# Shaping a minibinder against ribosomal protein bS6

A phenylalanine sits in a loop of our target, bacterial small ribosomal subunit protein bS6, beside a sheet carrying both oily and charged side chains. Our 79-residue minibinder began with its first helix across that surface. Every structure and binding outcome here was computed, and none was measured.

The target: MKKYELMTIAKITLGEDGARALSNSIKDLISSTKGKVLNSDFWGKRKFAYEINHNQEGFYEVIDFEIEADAVATLKNQLNLQDGLVRYLISATK

The starting binder: GFVFKMTRRPARYFVMLIWNLAGEKGVKNPDIEVEPDEDDEDYDDEDAITYVVVVDNDVGFTEEELEYLYEKAQELANQ

Here is the predicted structure of the unmutated complex.
Amino acid sequence: MKKYELMTIAKITLGEDGARALSNSIKDLISSTKGKVLNSDFWGKRKFAYEINHNQEGFYEVIDFEIEADAVATLKNQLNLQDGLVRYLISATK
Amino acid sequence: GFVFKMTRRPARYFVMLIWNLAGEKGVKNPDIEVEPDEDDEDYDDEDAITYVVVVDNDVGFTEEELEYLYEKAQELANQ
């Protein structure tokens, strides 16, 4: 297994409870692709306080996980089907 | 693409700030890559490992905008 970091933005219209439910669904997707969640840091609702109009408001989370490198494409395909997920980025880590 | 190097915590803020700028510009899918700097694989401290962030030039970000966000990411990471 190799280590990765998943960064996500959930739709603000989900609300906090909806965003946490989506977070749990994403963790289940990681497990169903034979990955292992190592840590999750739910940042909650974010609108960065800089003078940037039309900020990407939403619920932000960072999930550390392990998965086989050849399963990453399958995980991405499943993430792309998640209706409440605005953006995500999977990054390899040490 | 534009290339930035930073540790992991600033990199998280940098990506999130780029996503905000993308929303402001109407860019749906900014092309961002984040990987560990292969030259620094020997660090034992996870917080000290350098990551390479590559932002695609074709999506309408200027270097000046990204440099500003890079500085803000460092500030946020240190709070």
């Amino acid at each position: 297994m190799k280590k990765y970091e998943l960064m996500t933005i959930a739709k603000i219209t989900l609300g906090e409870d909806g965003a946490r439910a989506l977070s749990n669904s994403i963790k289940d997707l990681i497990s169903s692709t034979k990955g292992k969640v190592l840590n999750s840091d739910f940042w909650g609702k974010r609108k960065f306080a800089y003078e940037i109009n039309h900020n990407q408001e939403g619920f932000y989370e960072v999930i550390d996980f392990e998965i086989e490198a050849d399963a990453v494409a399958t995980l991405k395909n499943q993430l792309n089907l998640q209706d409440g997920l605005v953006r995500y980025l999977i990054s390899a880590t040490k | 693409g534009f290339v930035f190097k930073m540790t992991r915590r600033p990199a998280r803020y940098f990506v999130m700030l780029i996503w905000n700028l993308a929303g402001e510009k109407g860019v749906k899918n900014p092309d961002i890559e984040v990987e560990p700097d292969e030259d620094d694989e020997d660090y034992d401290d996870e917080d000290a490992i350098t990551y390479v962030v590559v932002v695609d030039n074709d999506v309408g970000f200027t270097e000046e905008e990204l440099e500003y966000l890079y500085e803000k990411a460092q500030e946020l990471a240190n709070q």

A script mutated the baseline, meaning the best design so far. Mutations are always in the binder; three-letter residue names belong to the target unless marked otherwise.

## 1. Positions 8, 20 and 69

We begin with arginine 8 to tyrosine, asparagine 20 to arginine and leucine 69 to glutamine. The arginine had paired with Glu5 and Asp64, the asparagine met Phe48 and Gln56, and the leucine had no steady partner. The model predicted a much weaker interface. No reliable pose emerged, leaving the cause unclear.

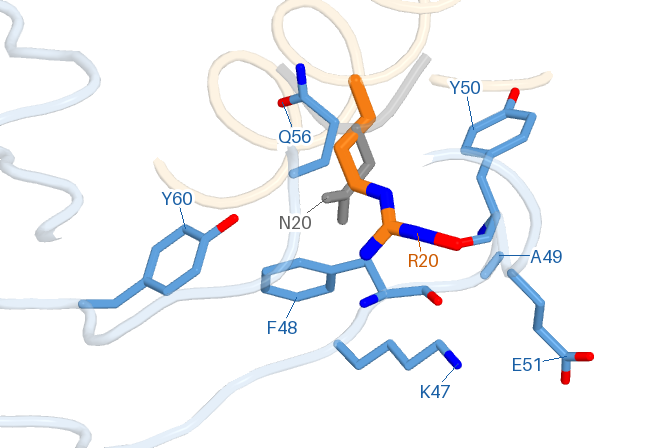
Asparagine 20 to arginine near Phe48 and Gln56, with the old side chain gray, the new orange and target residues blue. Dashes in these pictures mark polar contacts in a single prediction; a bond that most other predictions lack is treated as absent in the text.

## 2. Positions 12, 15 and 29

Next came arginine 12 to tyrosine, valine 15 to tyrosine and asparagine 29 to glutamate. The arginine had bridged Glu5 and Asp64, the valine lay against Met7 and Leu89, and the asparagine grazed Arg87. This mutant was predicted to bind far more weakly. The salt bridges vanished and the pose shifted, perhaps because two rings crowded the sheet.

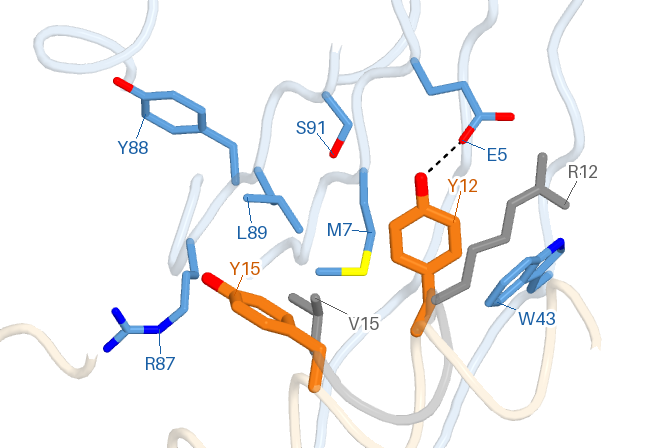
Arginine 12 and valine 15 to tyrosine, near Glu5, Met7 and Leu89.

## 3. Positions 12 and 51

Arginine 12 to lysine, at the same acidic pair, accompanied tyrosine 51 to arginine, where the ring had rested on Thr93. These left a weaker predicted binder. Lysine kept Glu5 but lost Asp64 and Met7, and position 51 disengaged. Arginine's broader head may span both acids better.

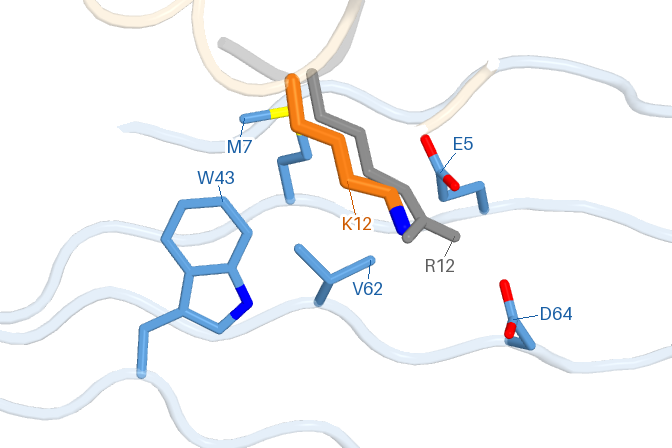
Arginine 12 to lysine, near Glu5 and Asp64.

## 4. Positions 20 and 49

Asparagine 20 to glutamine, beside Phe48 and Gln56, came with isoleucine 49 to valine, against Lys94. The model predicted a stronger interface, and this became the baseline. Glutamine kept Phe48 but lost the Gln56 backbone hydrogen bond; valine kept Lys94. Binder Tyr43 reached Lys94 and binder Glu46 paired with Lys3, possibly explaining the gain.

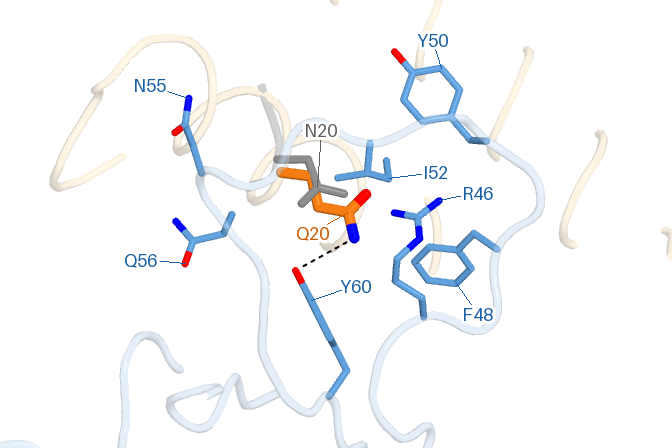
Asparagine 20 to glutamine, near Phe48 and Gln56.

## 5. Positions 22, 43 and 49

Alanine 22 to glutamate, tyrosine 43 to tryptophan and valine 49 to glutamate followed. The alanine had brushed Arg87; the others touched Lys94. Built from the new baseline, this mutant was the weaker binder in prediction. Glutamate 22 paired with Arg87, but binder residues 27 and 28 lost their backbone hydrogen bonds to it, plausibly a poor trade.

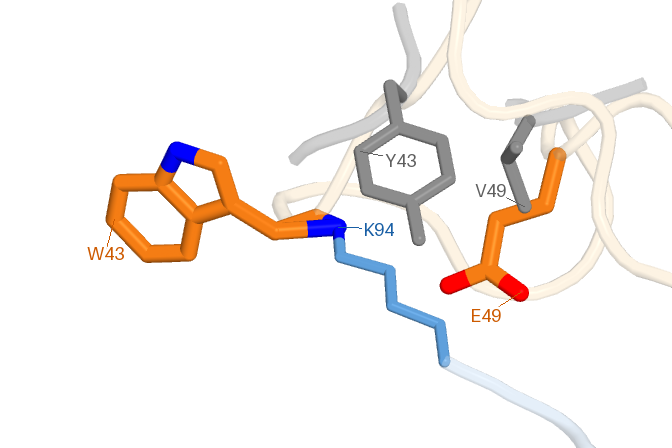
Valine 49 to glutamate and tyrosine 43 to tryptophan, beside Lys94.

## 6. Position 35

Glutamate 35 to isoleucine changed a strand residue that only skimmed Ala92. It left predicted binding about equal, and the baseline stood. Isoleucine found no lasting partner, suggesting a peripheral position.

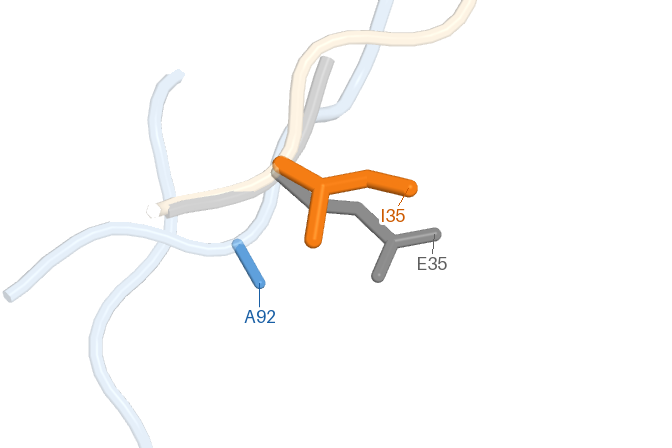
Glutamate 35 to isoleucine, near Ala92.

## 7. Positions 8 and 34

Arginine 8 to lysine, at Glu5 and Asp64, joined valine 34 to arginine, on the strand against Ser91. The model predicted a sharply weakened interface. Lysine disengaged while the new arginine took up Glu5, and binder Val15 lost Leu89. Moving the charge may have unsettled neighbouring packing.

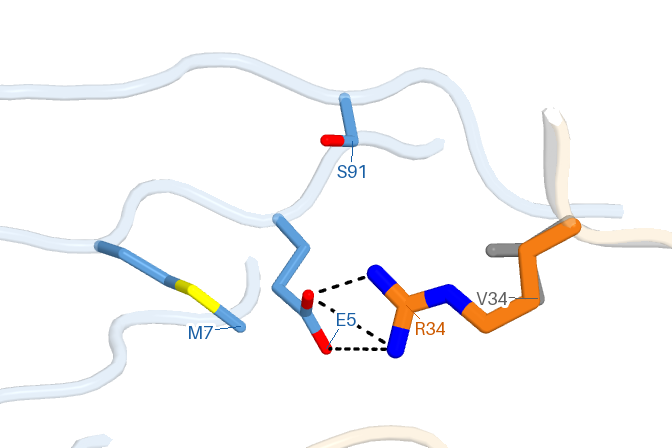
Valine 34 to arginine near Glu5 and Ser91, with the old binder overlaid on the new pose.

## 8. Positions 20 and 46

Glutamine 20 to glutamate, against Phe48, came with glutamate 46 to aspartate, which had met Lys3 and Lys94. This mutant was computed to bind more weakly. Position 20 hydrogen-bonded to Tyr60, but binder Met16 lost Phe48 and the shorter aspartate lost Lys3. Charge beside an aromatic ring may be costly.

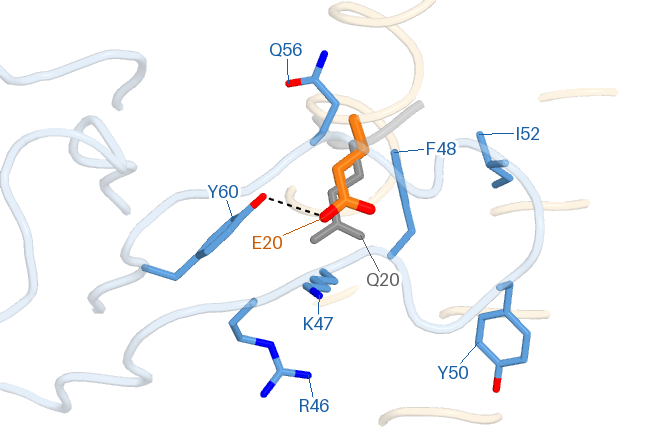
Glutamine 20 to glutamate, near Phe48 and Tyr60.

## 9. Positions 13 and 24

Tyrosine 13 to phenylalanine, against Trp43 and Phe48, accompanied glutamate 24 to tyrosine, which had grazed Asn53 and Asn55. They left a comparable predicted binder, so the baseline stayed. Phenylalanine kept both partners, suggesting the hydroxyl was dispensable. The new tyrosine met Ile52 and His54 without evident benefit.

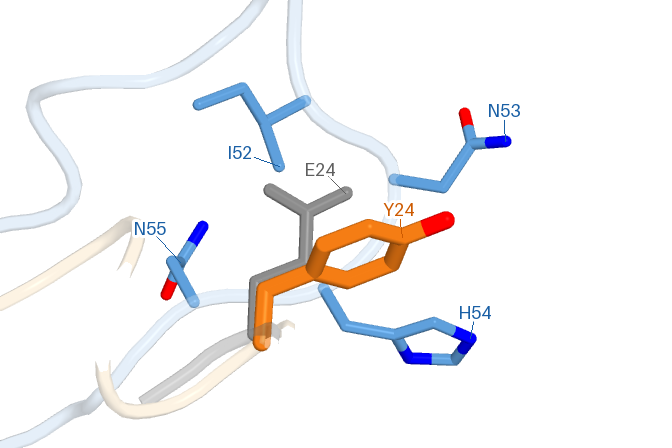
Glutamate 24 to tyrosine, near Ile52 and His54.

## 10. Positions 49 and 76

Now take valine 49 to tyrosine, against Lys94, with leucine 76 to isoleucine, against Phe48. The model predicted a weaker interface. Both contacts survived, and tyrosine hydrogen-bonded to the Lys94 backbone, but binder Tyr51 lost its own bond there and binder Glu46 lost both lysines. The ring may have displaced its neighbours.

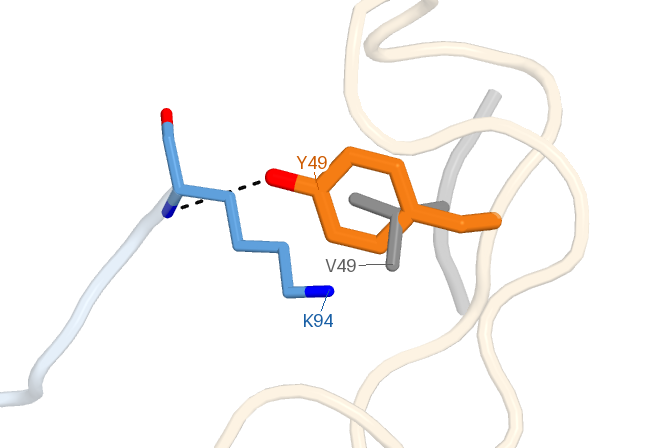
Valine 49 to tyrosine, beside Lys94.

## 11. Positions 12, 20 and 49

This mutant combined arginine 12 to isoleucine, glutamine 20 to glutamate and valine 49 to isoleucine, whose partners had included Glu5 and Asp64, Phe48, and Lys94, respectively. It was much the weaker binder in prediction. Isoleucine 12 preserved the packing but neither salt bridge, and binder Met16 again lost Phe48. Both losses probably mattered.

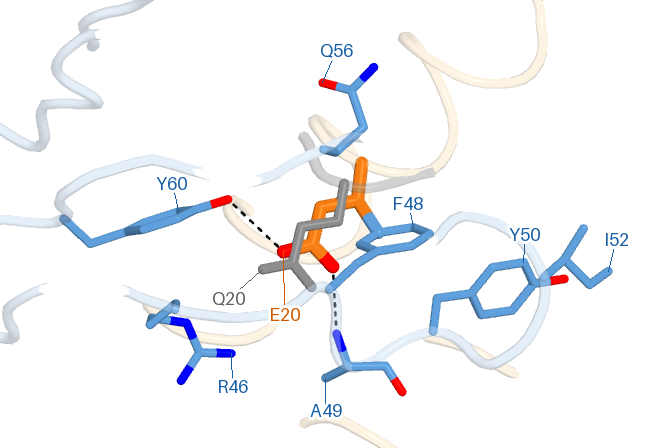
Glutamine 20 to glutamate, near Phe48, Ala49 and Tyr60.

## 12. Position 16

Methionine 16 to phenylalanine changed a helix residue nestled among Met7, Trp43, Phe48 and Tyr60. It left a stronger predicted binder, our new baseline. The ring kept those partners and added Val62, apparently filling the hydrophobic hollow more fully. Binder Gln20 also gained a hydrogen bond to the Arg46 backbone.

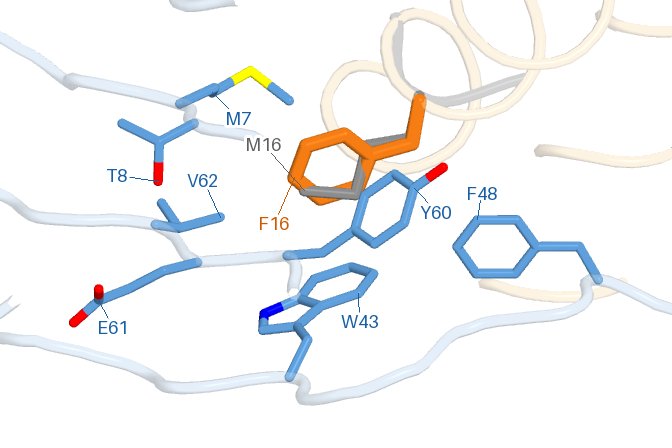
Methionine 16 to phenylalanine, among Met7, Trp43, Phe48, Tyr60 and Val62.

## 13. Positions 16, 17 and 60

Phenylalanine 16 to methionine, in that hollow, came with leucine 17 to serine, against Phe48, and glycine 60 to aspartate, which had no steady partner. The model predicted little change, and the baseline held. Methionine lost Val62, and serine only brushed Phe48. A new bond from binder Gln20 to the Phe48 backbone may have compensated.

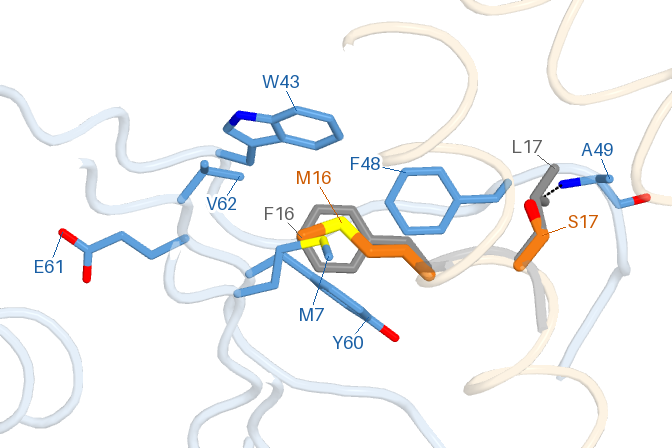
Phenylalanine 16 to methionine and leucine 17 to serine, near Phe48 and Val62.

## 14. Position 76

Leucine 76 to asparagine altered a second-helix residue leaning on Phe48. The mutant was predicted to be neither stronger nor weaker, and was not kept. Asparagine scarcely reached the ring, so this contact seemed secondary.

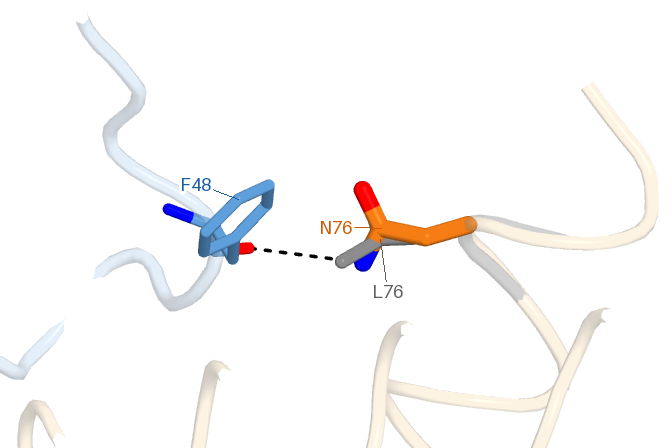
Leucine 76 to asparagine, beside Phe48.

## 15. Positions 20, 34 and 44

Here we had glutamine 20 to valine, valine 34 to tyrosine and aspartate 44 to tryptophan. The glutamine had hydrogen-bonded to Tyr60 and the Arg46 backbone, the valine touched Ser91, and the aspartate grazed Lys94. These left a far weaker predicted binder, with no trustworthy pose. Valine's side chain cannot hydrogen-bond, but either added ring might also have interfered.

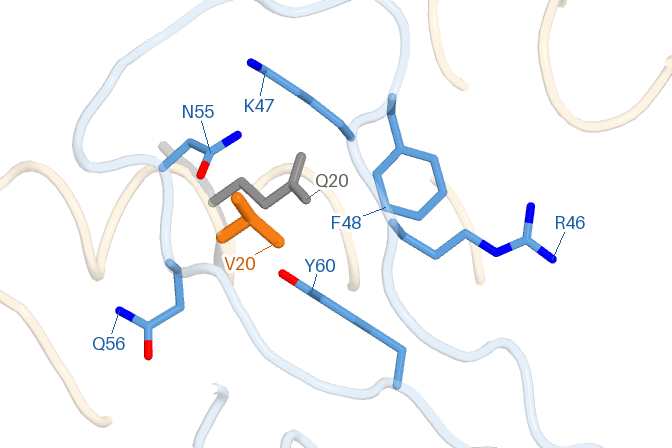
Glutamine 20 to valine near Arg46, Phe48 and Tyr60, overlaid on the earlier pose.

## 16. Positions 17 and 51

Leucine 17 to tyrosine, against Phe48, accompanied tyrosine 51 to glutamate, which had held Thr93 and the Lys94 backbone. The model predicted a greatly weakened interface. Position 51 disengaged, the new tyrosine hardly touched Phe48, and binder Tyr13 and Phe16 lost it. Since serine had been tolerated at 17, excess bulk there is one suspect.

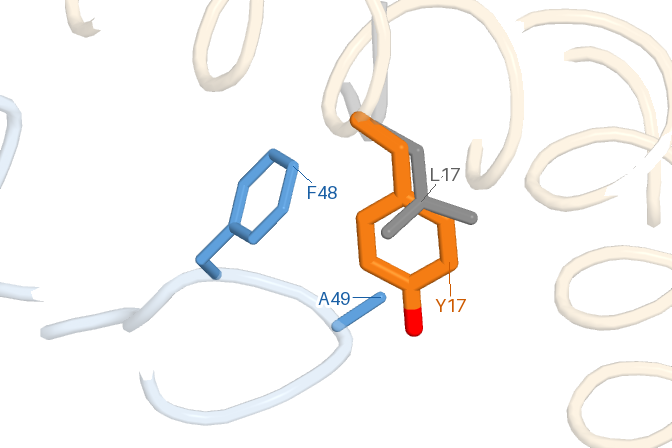
Leucine 17 to tyrosine, near Phe48 and Ala49.

## 17. Positions 8, 46 and 48

Arginine 8 to glutamine came with glutamate 46 to proline and alanine 48 to leucine. The arginine had bridged Glu5 and Asp64, the glutamate by now only skimmed Lys94, and the alanine had no steady partner. This mutant was the stronger predicted binder and became the baseline. Glutamine hydrogen-bonded to Glu5, proline settled against Lys94, and leucine stayed unengaged. Proline may have stiffened the loop, though no mutation can be credited alone.

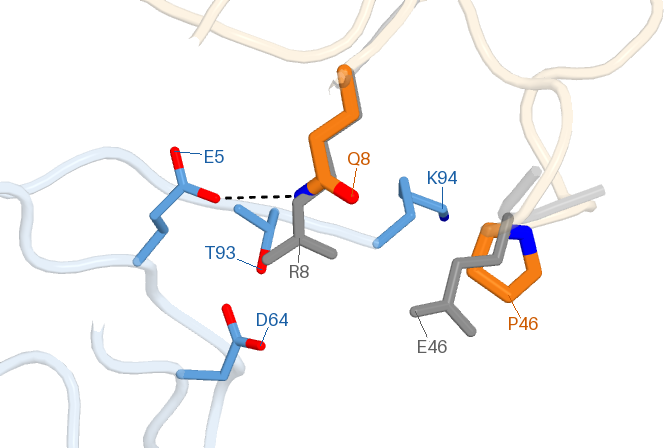
Arginine 8 to glutamine and glutamate 46 to proline, near Glu5, Asp64 and Lys94.

## 18. Positions 28, 35 and 42

Lysine 28 to glutamate, glutamate 35 to valine and aspartate 42 to asparagine followed. The lysine's backbone had bonded to Arg87, the glutamate brushed Ala92, and the aspartate had no steady partner. They left predicted binding much the same, and the baseline remained. The contacts were likewise unchanged.

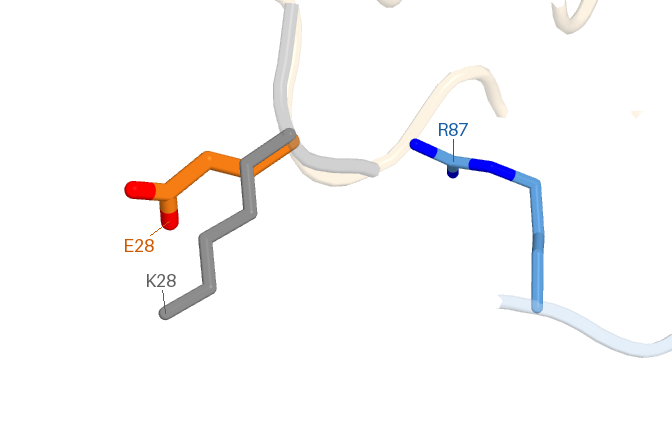
Lysine 28 to glutamate, beside Arg87.

## 19. Position 28

Lysine 28 to glutamate was then tried alone, again at Arg87. The model predicted an essentially unchanged interface, and the baseline stayed. The hydrogen bond persisted despite the charge reversal, presumably because it used the backbone.

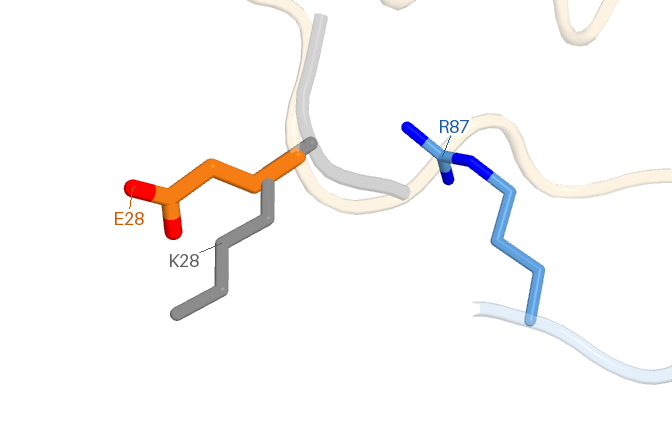
Lysine 28 to glutamate alone, beside Arg87.

## What the predictions favor

The best design was mutant 17, carrying binder Gln8, Phe16, Gln20, Pro46, Leu48 and Val49. It had a confidently modelled interface and was predicted to bind far better than the start.

Its sequence: GFVFKMTQRPARYFVFLIWQLAGEKGVKNPDIEVEPDEDDEDYDDPDLVTYVVVVDNDVGFTEEELEYLYEKAQELANQ

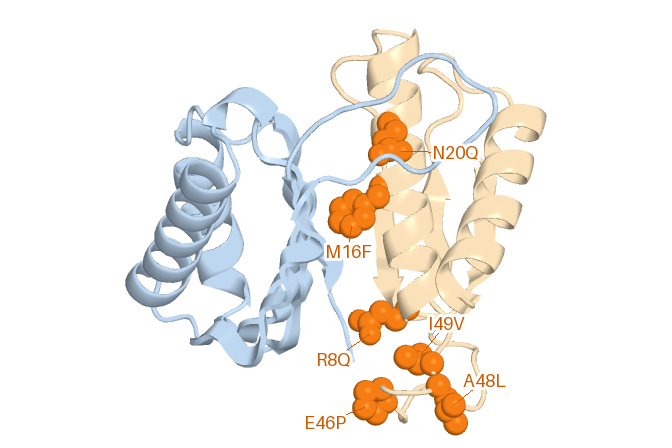
The final complex, with the target pale blue, the binder pale orange and side chains differing from the start as orange spheres.

The predictions favored a first helix with hydrophobic side chains over Met7, Trp43, Phe48 and Leu89: an aromatic ring at binder position 13, valine at 15, preferably phenylalanine at 16, and the never-mutated tryptophan at 19. Around these, they favored arginine at 12 to span Glu5 and Asp64, and neutral glutamine at 20 to hydrogen-bond beside Phe48. Position 8 could do without its charge, as glutamine still reached Glu5.

Farther out, they favored backbone bonds from binder positions 27 and 28 to Arg87, valine at 34 against Ser91, and proline 46, valine 49 and tyrosine 51 around Lys94. They argued against replacing arginine 12, placing charge at 20 or 51, and adding bulk at 15, 17, 34 or 49, although each warning came from mutations tested in combination.